Refining a minibinder against a bacterial esterase

Our starting design was a minibinder of 67 residues, with three helices and a leading loop, set against a bacterial esterase.

Target: MAKIWFHDVDLDRMNKMSQKTLVTHLGIQLTNMTEDTLEGTMPVDERTFQPARLLHGGASCVLAETLGSIAANMCIDTNEKMAVGQHIEATHIRSATKGHVRGVAKNIYMGKSTQTWRIEIYNDDNKLICDSKIIMAIVNKSSKTTA

Starting binder: SDLDDYTEGEVSIMINVIYQMARRYGTKEEILEFAEILEEYLERNPPSEALRSNIEWIIEQLKGLVQ

Here is the predicted structure of the unmutated complex.
Amino acid sequence: MAKIWFHDVDLDRMNKMSQKTLVTHLGIQLTNMTEDTLEGTMPVDERTFQPARLLHGGASCVLAETLGSIAANMCIDTNEKMAVGQHIEATHIRSATKGHVRGVAKNIYMGKSTQTWRIEIYNDDNKLICDSKIIMAIVNKSSKTTA
Amino acid sequence: SDLDDYTEGEVSIMINVIYQMARRYGTKEEILEFAEILEEYLERNPPSEALRSNIEWIIEQLKGLVQ
């Protein structure tokens, strides 16, 4: 399977950068890349719990969108273009109460105007807890029509 | 600890992602803080024209969100 990545990145540096930003308070870590996948983890703890101390479905959606958005932007010339989240859907299959969850973003479609990524999220026992899909729109940065 | 230690490719990916998250979930204060971080990066670093243009566009979009 052909390598889809436009960028050559260091996941440890990417993790350090994201820890310093306001938008990744959930402890998400990028852990692995293959030719067409990006993987990351997220803790199941006070940062990601809903009030009943189960992994919040919203936190799973943030993990999915984060992995899909990073993966999509890694596939394009970010000097000229941006991949913007257009649509996300998620099916919550199983609860999680401790440990970590692992998300795997796999490319489904790589087009000039859109990309589709599937993000499957697993618990420590490798049981599926969330199945999701994100559509990323590819827009030009010099355009004032995107918002 | 800040954007100065990263390649331009790494910066460009992450500012795109952070912009989207800030637009969707950010408070007015968080959006302005991110714009300030980007302005400071431009002052300390003479980036390529492409990255400068990218960052300037994002700063403009962020400020537009809080008008």

Its first helix made most of the contacts. Binder Ile13, Met14 and Val17 lay on a largely hydrophobic target patch that included Met14, Ile70 and Met74, with binder Glu10, Asn16 and Arg24 making polar contacts around it. The leading loop rested on target Met17, and the third helix reached target Met82 and Lys141.

All structures and binding changes here were computed from modelled interfaces, and none was measured. Each trial made replacements in the best design up to that point, which I'll call the template.

1. Variant Q20M/R23N had a predicted affinity similar to the template's. Binder Met20 kept glutamine's contact with target Val84 but gave up its hydrogen bond to the target Gly85 backbone. The third replacement aside, position 23 lay off the interface, and that third replacement only brushed target Asn79.

Let me restart this with the complete set of replacements named first.

Refining a minibinder against a bacterial esterase

Our starting design was a minibinder of 67 residues, and the trials on it ran as follows.

1. Variant Q20M/R23N/L51A had a predicted affinity similar to the starting design's. Binder position 20 stayed against target Val84 without the Gly85 hydrogen bond, while positions 23 and 51 contributed little before or after. The template stayed.

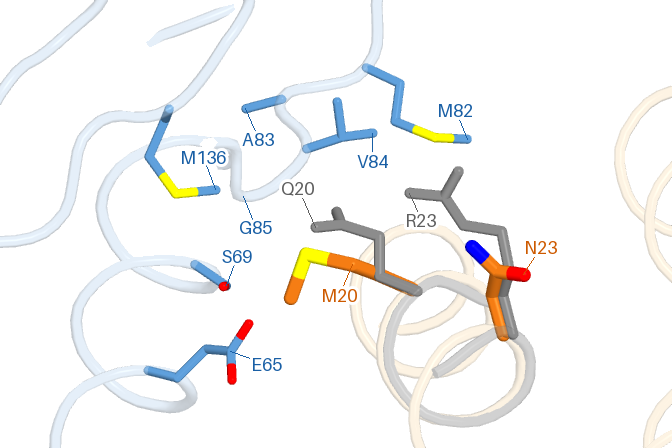
Q20M and R23N near target Val84 and Gly85, with old side chains gray, new ones orange and target residues blue. These views use one predicted model apiece and draw its polar contacts as dashes; a bond that most other predictions lack is treated as absent in the text.

2. The consequence of R24L/I58T was preserved binding, as modelled. Binder Leu24 still touched target Glu65, but arginine's salt bridge to it was gone, as was binder Tyr25's hydrogen bond. Position 58 remained marginal. That salt bridge seemed dispensable here, and neither replacement was kept.

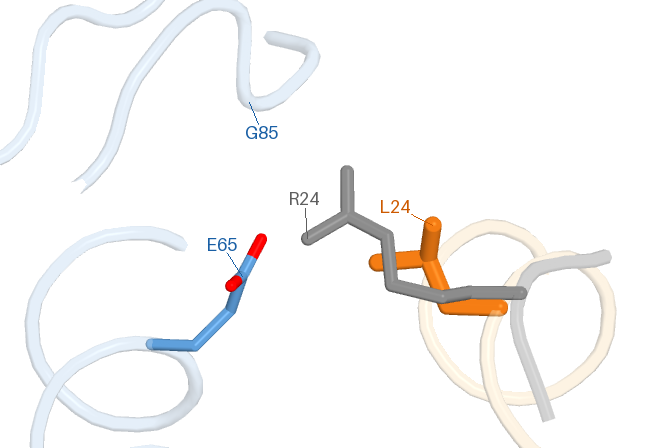
R24L beside target Glu65 and Gly85.

3. Relative to the template, Y6F made the predicted interaction stronger. Removing the hydroxyl cost this binder loop residue a hydrogen bond to the target Met17 backbone, but the ring stayed against target Arg13 and Met17 and added Lys16. A plain ring may have nestled better among those long side chains. This became the template.

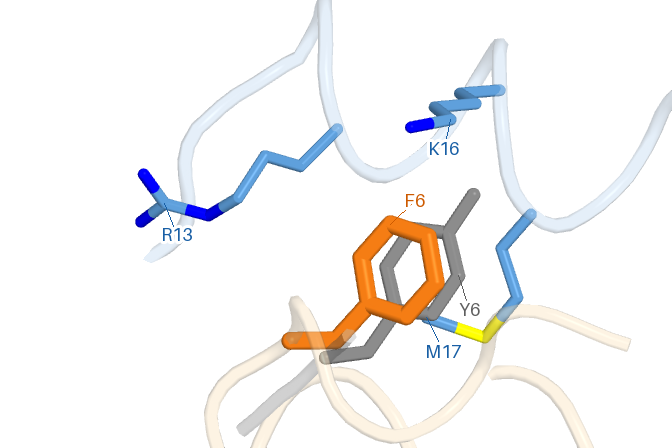
Y6F among target Arg13, Lys16 and Met17.

4. If I had to sum up the prediction for Q20D/M21F in a word, it'd be better. Binder Asp20 kept target Val84 and hydrogen-bonded to the Gly85 backbone, despite the like charge of target Glu65 nearby. Position 21 moved from target Val23 to Glu65 and Thr66. Neither replacement could take sole credit, and both were carried forward.

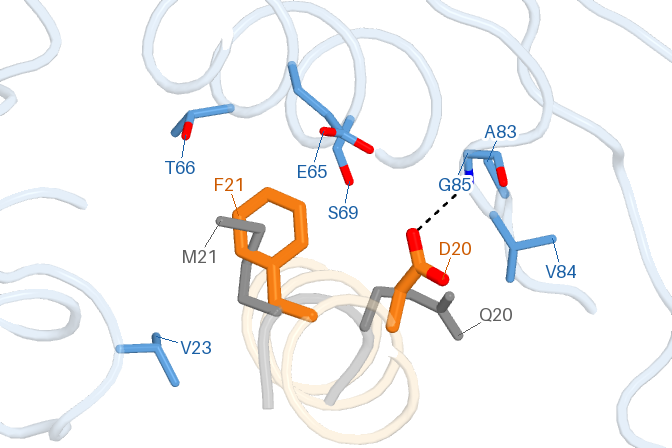
Q20D and M21F with target Val23, Glu65, Thr66, Val84 and Gly85.

5. Variant G9S had about the template's computed affinity. Where glycine had only grazed the target, binder Ser9 hydrogen-bonded to target His7. Small contacts faded elsewhere, including binder Trp57's bond to the target Lys141 backbone, perhaps offsetting the gain. Glycine stayed.

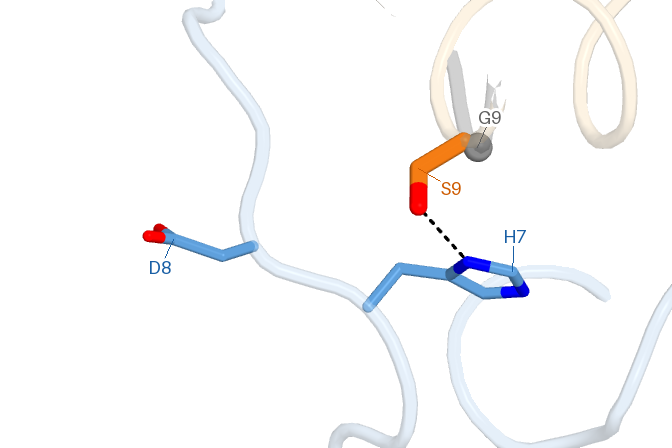
G9S near target His7 and Asp8.

6. With I13V/F21M/R24K, predicted binding was preserved. Binder Val13 reached the same target residues as isoleucine: His7, Met14, Asn73 and Met74. Binder Lys24 maintained the salt bridge to target Glu65, while Met21 made only glancing contact. These conservative replacements were tolerated together but not adopted.

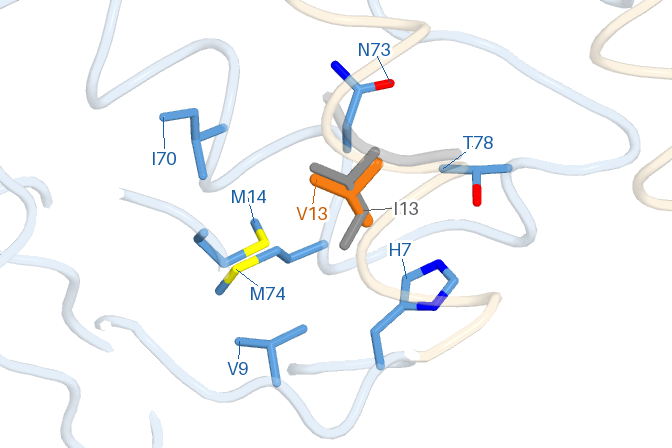
I13V among target His7, Met14, Asn73 and Met74.

7. Relative to the template, G9S/S12L/I13S made the modelled interaction much weaker. Binder Ser13 retained only target Met74, Leu12 could not repeat serine's hydrogen bond to target Thr78, and binder Glu10 slipped from target Val9, Asp10 and Met14. Since G9S alone had been neutral, suspicion fell on positions 12 and 13.

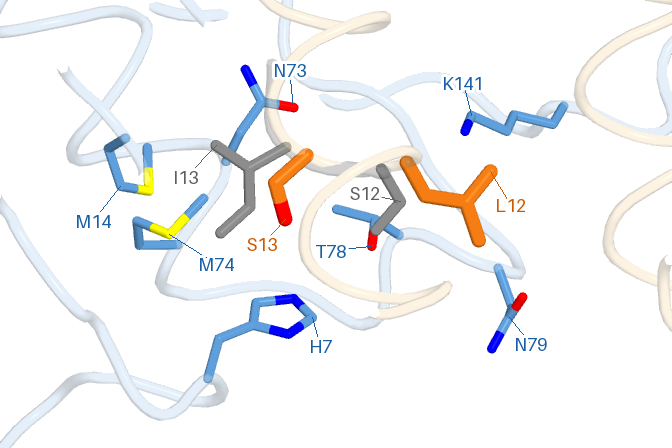
I13S and S12L near target His7, Met74, Thr78 and Asn79.

8. In short, G9S/N16R/E33K was predicted to be far worse. Binder Arg16 reached the target backbone at Thr78 and Lys81 but lost asparagine's hydrogen bonds to target Asn73 and Lys141. A long cation beside that lysine was plausibly a poor fit, though binder position 33 also lost contact with target Leu22.

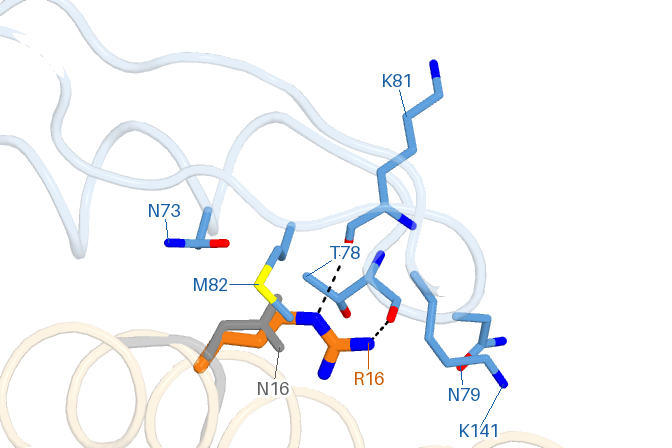
N16R among target Asn73, Thr78, Lys81 and Lys141.

9. Variant I18M came out level with the template in predicted affinity. Binder Met18 held on to target Thr21 and let go of Val23. This position apparently accepted another hydrophobic shape, but the template kept isoleucine.

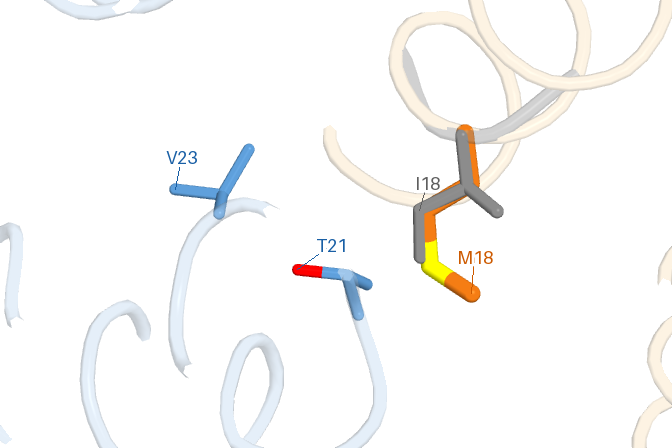
I18M beside target Thr21 and Val23.

10. The computed consequence of I13R/R24Q/N54Q was greatly weakened binding. Binder Arg13 bonded to target His7 and the Asp8 backbone, abandoning Met14, Asn73 and Met74, and binder Glu10 slipped again. Binder Gln24 reduced a salt bridge to a hydrogen bond, and Gln54 lost asparagine's bonds to target Thr78 and Lys141. Emptying the hydrophobic site was a likely contributor.

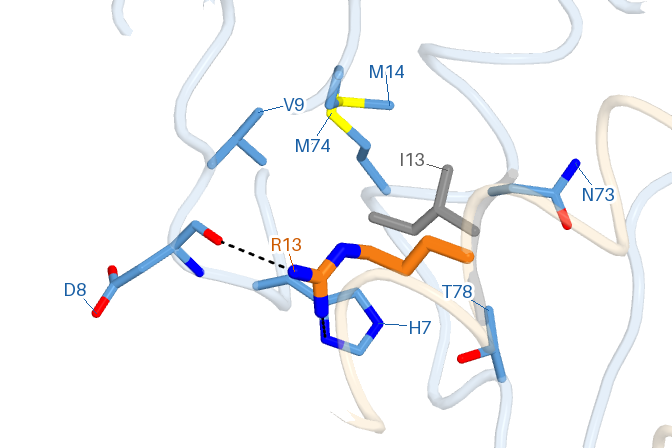
I13R with target His7, Asp8, Met14 and Met74.

11. Against the template, I13A/N16D/F21L made the predicted interaction far weaker. Binder Ala13 reached only target Met74, and Glu10 was once more dislodged. Binder Asp16 gained a salt bridge to target Lys141 but lost the bonds to Asn73 and Lys81, while Leu21 kept phenylalanine's partners. The new charge pair evidently did not cover the losses.

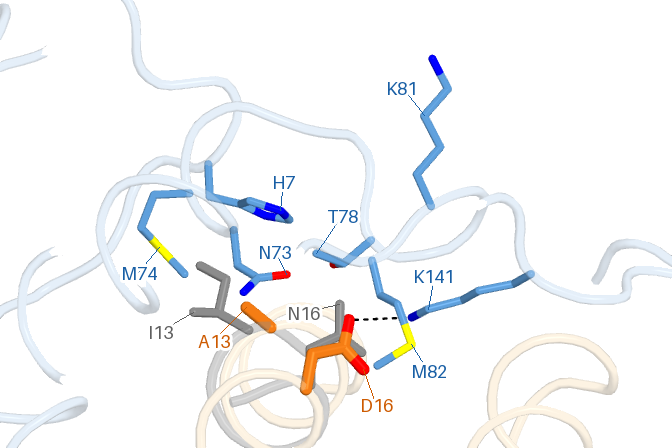
N16D and I13A near target Asn73, Met74 and Lys141.

12. My summary of E10R/S12D/L51I would be much worse, by prediction. Binder Arg10 paired with target Asp10 instead of Arg13, and binder Phe6 lost its hold on target Arg13, Lys16 and Met17. Binder Asp12 dropped the hydrogen bond to target Thr78; position 51 remained peripheral. The charge reversal may have unsettled the neighbouring loop.

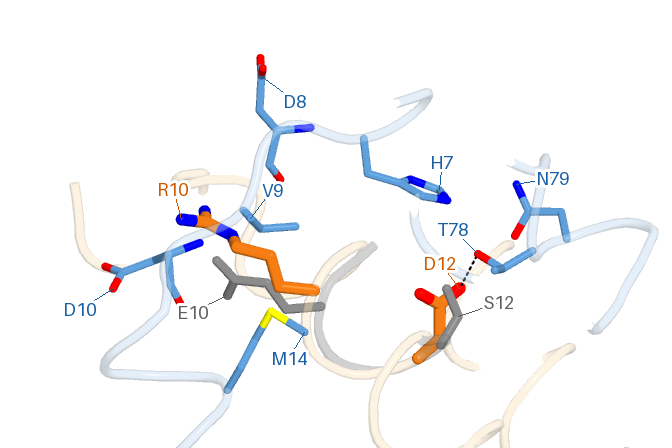
E10R and S12D near target Asp8, Asp10 and Thr78.

13. Variant D2P/D5G/A22L had higher predicted affinity than the template. Binder Pro2 settled against target Lys20 and Thr21, where aspartate had made no lasting contact, and binder Leu3 regained target Met17. Binder Gly5 only skimmed target Arg13, and Leu22 stayed off the interface. A better-seated loop was a plausible reason, though no replacement was isolated. All three entered the template.

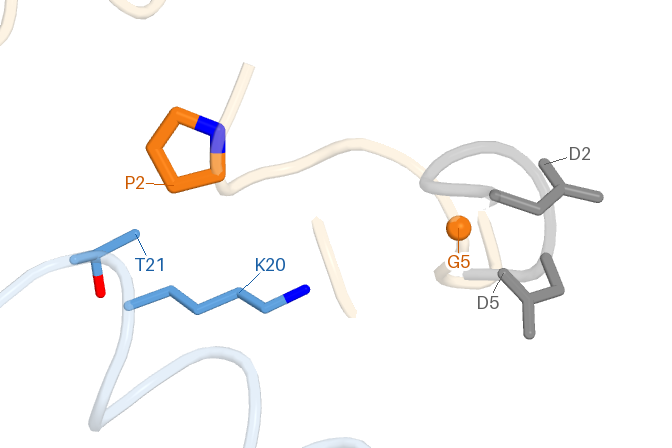
D2P and D5G near target Lys20 and Thr21, with the old binder laid onto the new pose.

14. The consequence of S12N was weakened binding in the model. Binder Asn12 hydrogen-bonded to target Asn79 in place of Thr78, and binder Asn16 lost its contact with Thr78 too. This lone replacement suggested that the small serine hydroxyl suited that spot, and serine stayed.

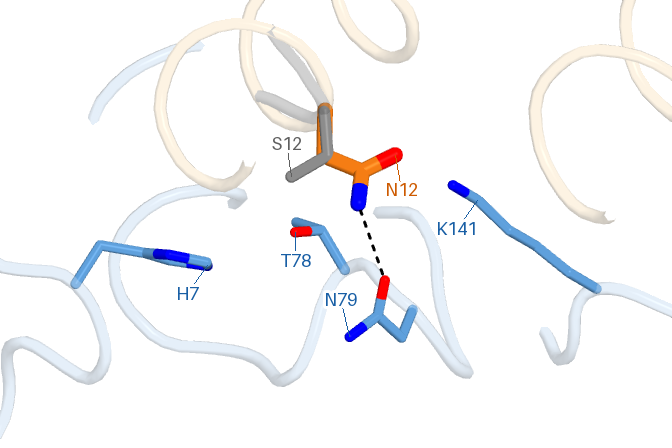
S12N beside target Thr78 and Asn79.

15. Relative to the template, E10I/N16Q made the expected interaction much weaker. Binder Gln16 preserved asparagine's hydrogen bonds. Binder Ile10 kept its nonpolar contacts but lost the salt bridge to target Arg13 and the bond to the Asp10 backbone, and the binder loop shifted. That pointed toward position 10, without proving it.

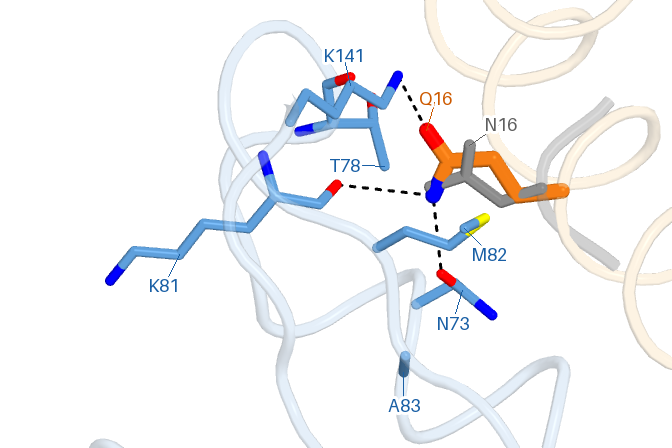
N16Q among target Asn73, Lys81 and Lys141.

16. In a word, the prediction for E60K was neutral. Neither side chain at this position in the binder's third helix made lasting contact with the target, which probably explained why the charge mattered so little. The template was unchanged.

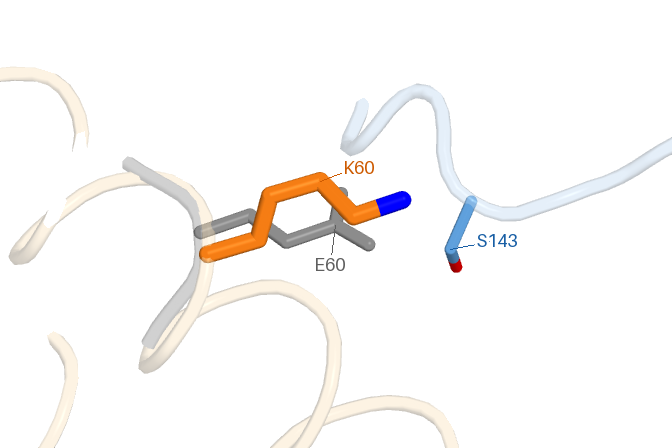
E60K with target Ser143.

17. Variant F6M/E10N/V11A had lower computed affinity than the template. Binder Met6 exchanged target Lys16 for Met14, and Ala11 gave up a faint contact with target Met17. Binder Asn10 bonded to the target backbone at Asp8 and Asp10 but lacked the Arg13 salt bridge. Those backbone bonds may have softened the loss.

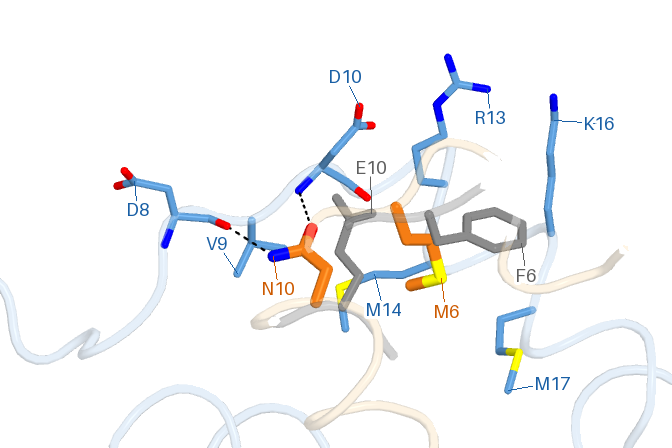
E10N and F6M near target Asp10, Arg13, Lys16 and Met17.

18. E10K/L51Q sharply weakened predicted binding. Binder Lys10 placed a positive charge beside target Arg13, where glutamate had formed a salt bridge, and lost the bond to the target Asp10 backbone. Binder Gln51 remained at the fringe, so position 10 was the likelier cause.

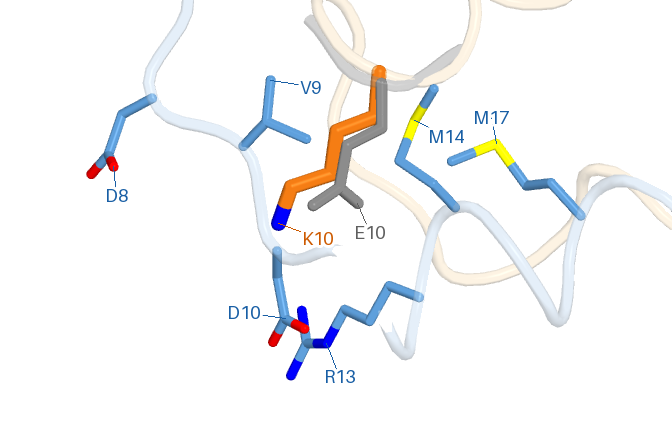
E10K near target Asp10, Arg13 and Met14.

The best design overall came from trial 13. It carried D2P/D5G/Y6F/Q20D/M21F/A22L and was predicted to bind far better than the start, with a confidently modelled interface.

Final binder: SPLDGFTEGEVSIMINVIYDFLRRYGTKEEILEFAEILEEYLERNPPSEALRSNIEWIIEQLKGLVQ

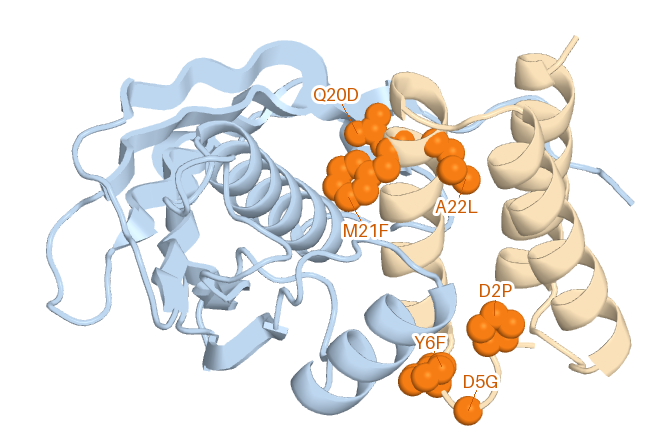
The final complex, with the target pale blue, the binder pale orange and side chains that differ from the start as orange spheres.

So what did this target want? The predictions favored a branched hydrophobic residue at binder position 13, against target Met14 and Met74, and glutamate at position 10, paired with target Arg13. They favored serine at 12 for target Thr78, and asparagine at 16 for target Asn73 and Lys141. Variants with a small or charged residue at 13, a charged one at 16, or any replacement at 10 fared worse, although each carried other changes.

The predicted gains came around that core: phenylalanine at binder position 6, a loop with Pro2 against target Lys20 and Thr21, and Asp20 together with Phe21. Binder positions 9, 18, 24 and 60 were more forgiving. Above all, the predictions favored keeping the hydrophobic site filled and avoiding a positive charge next to target Arg13.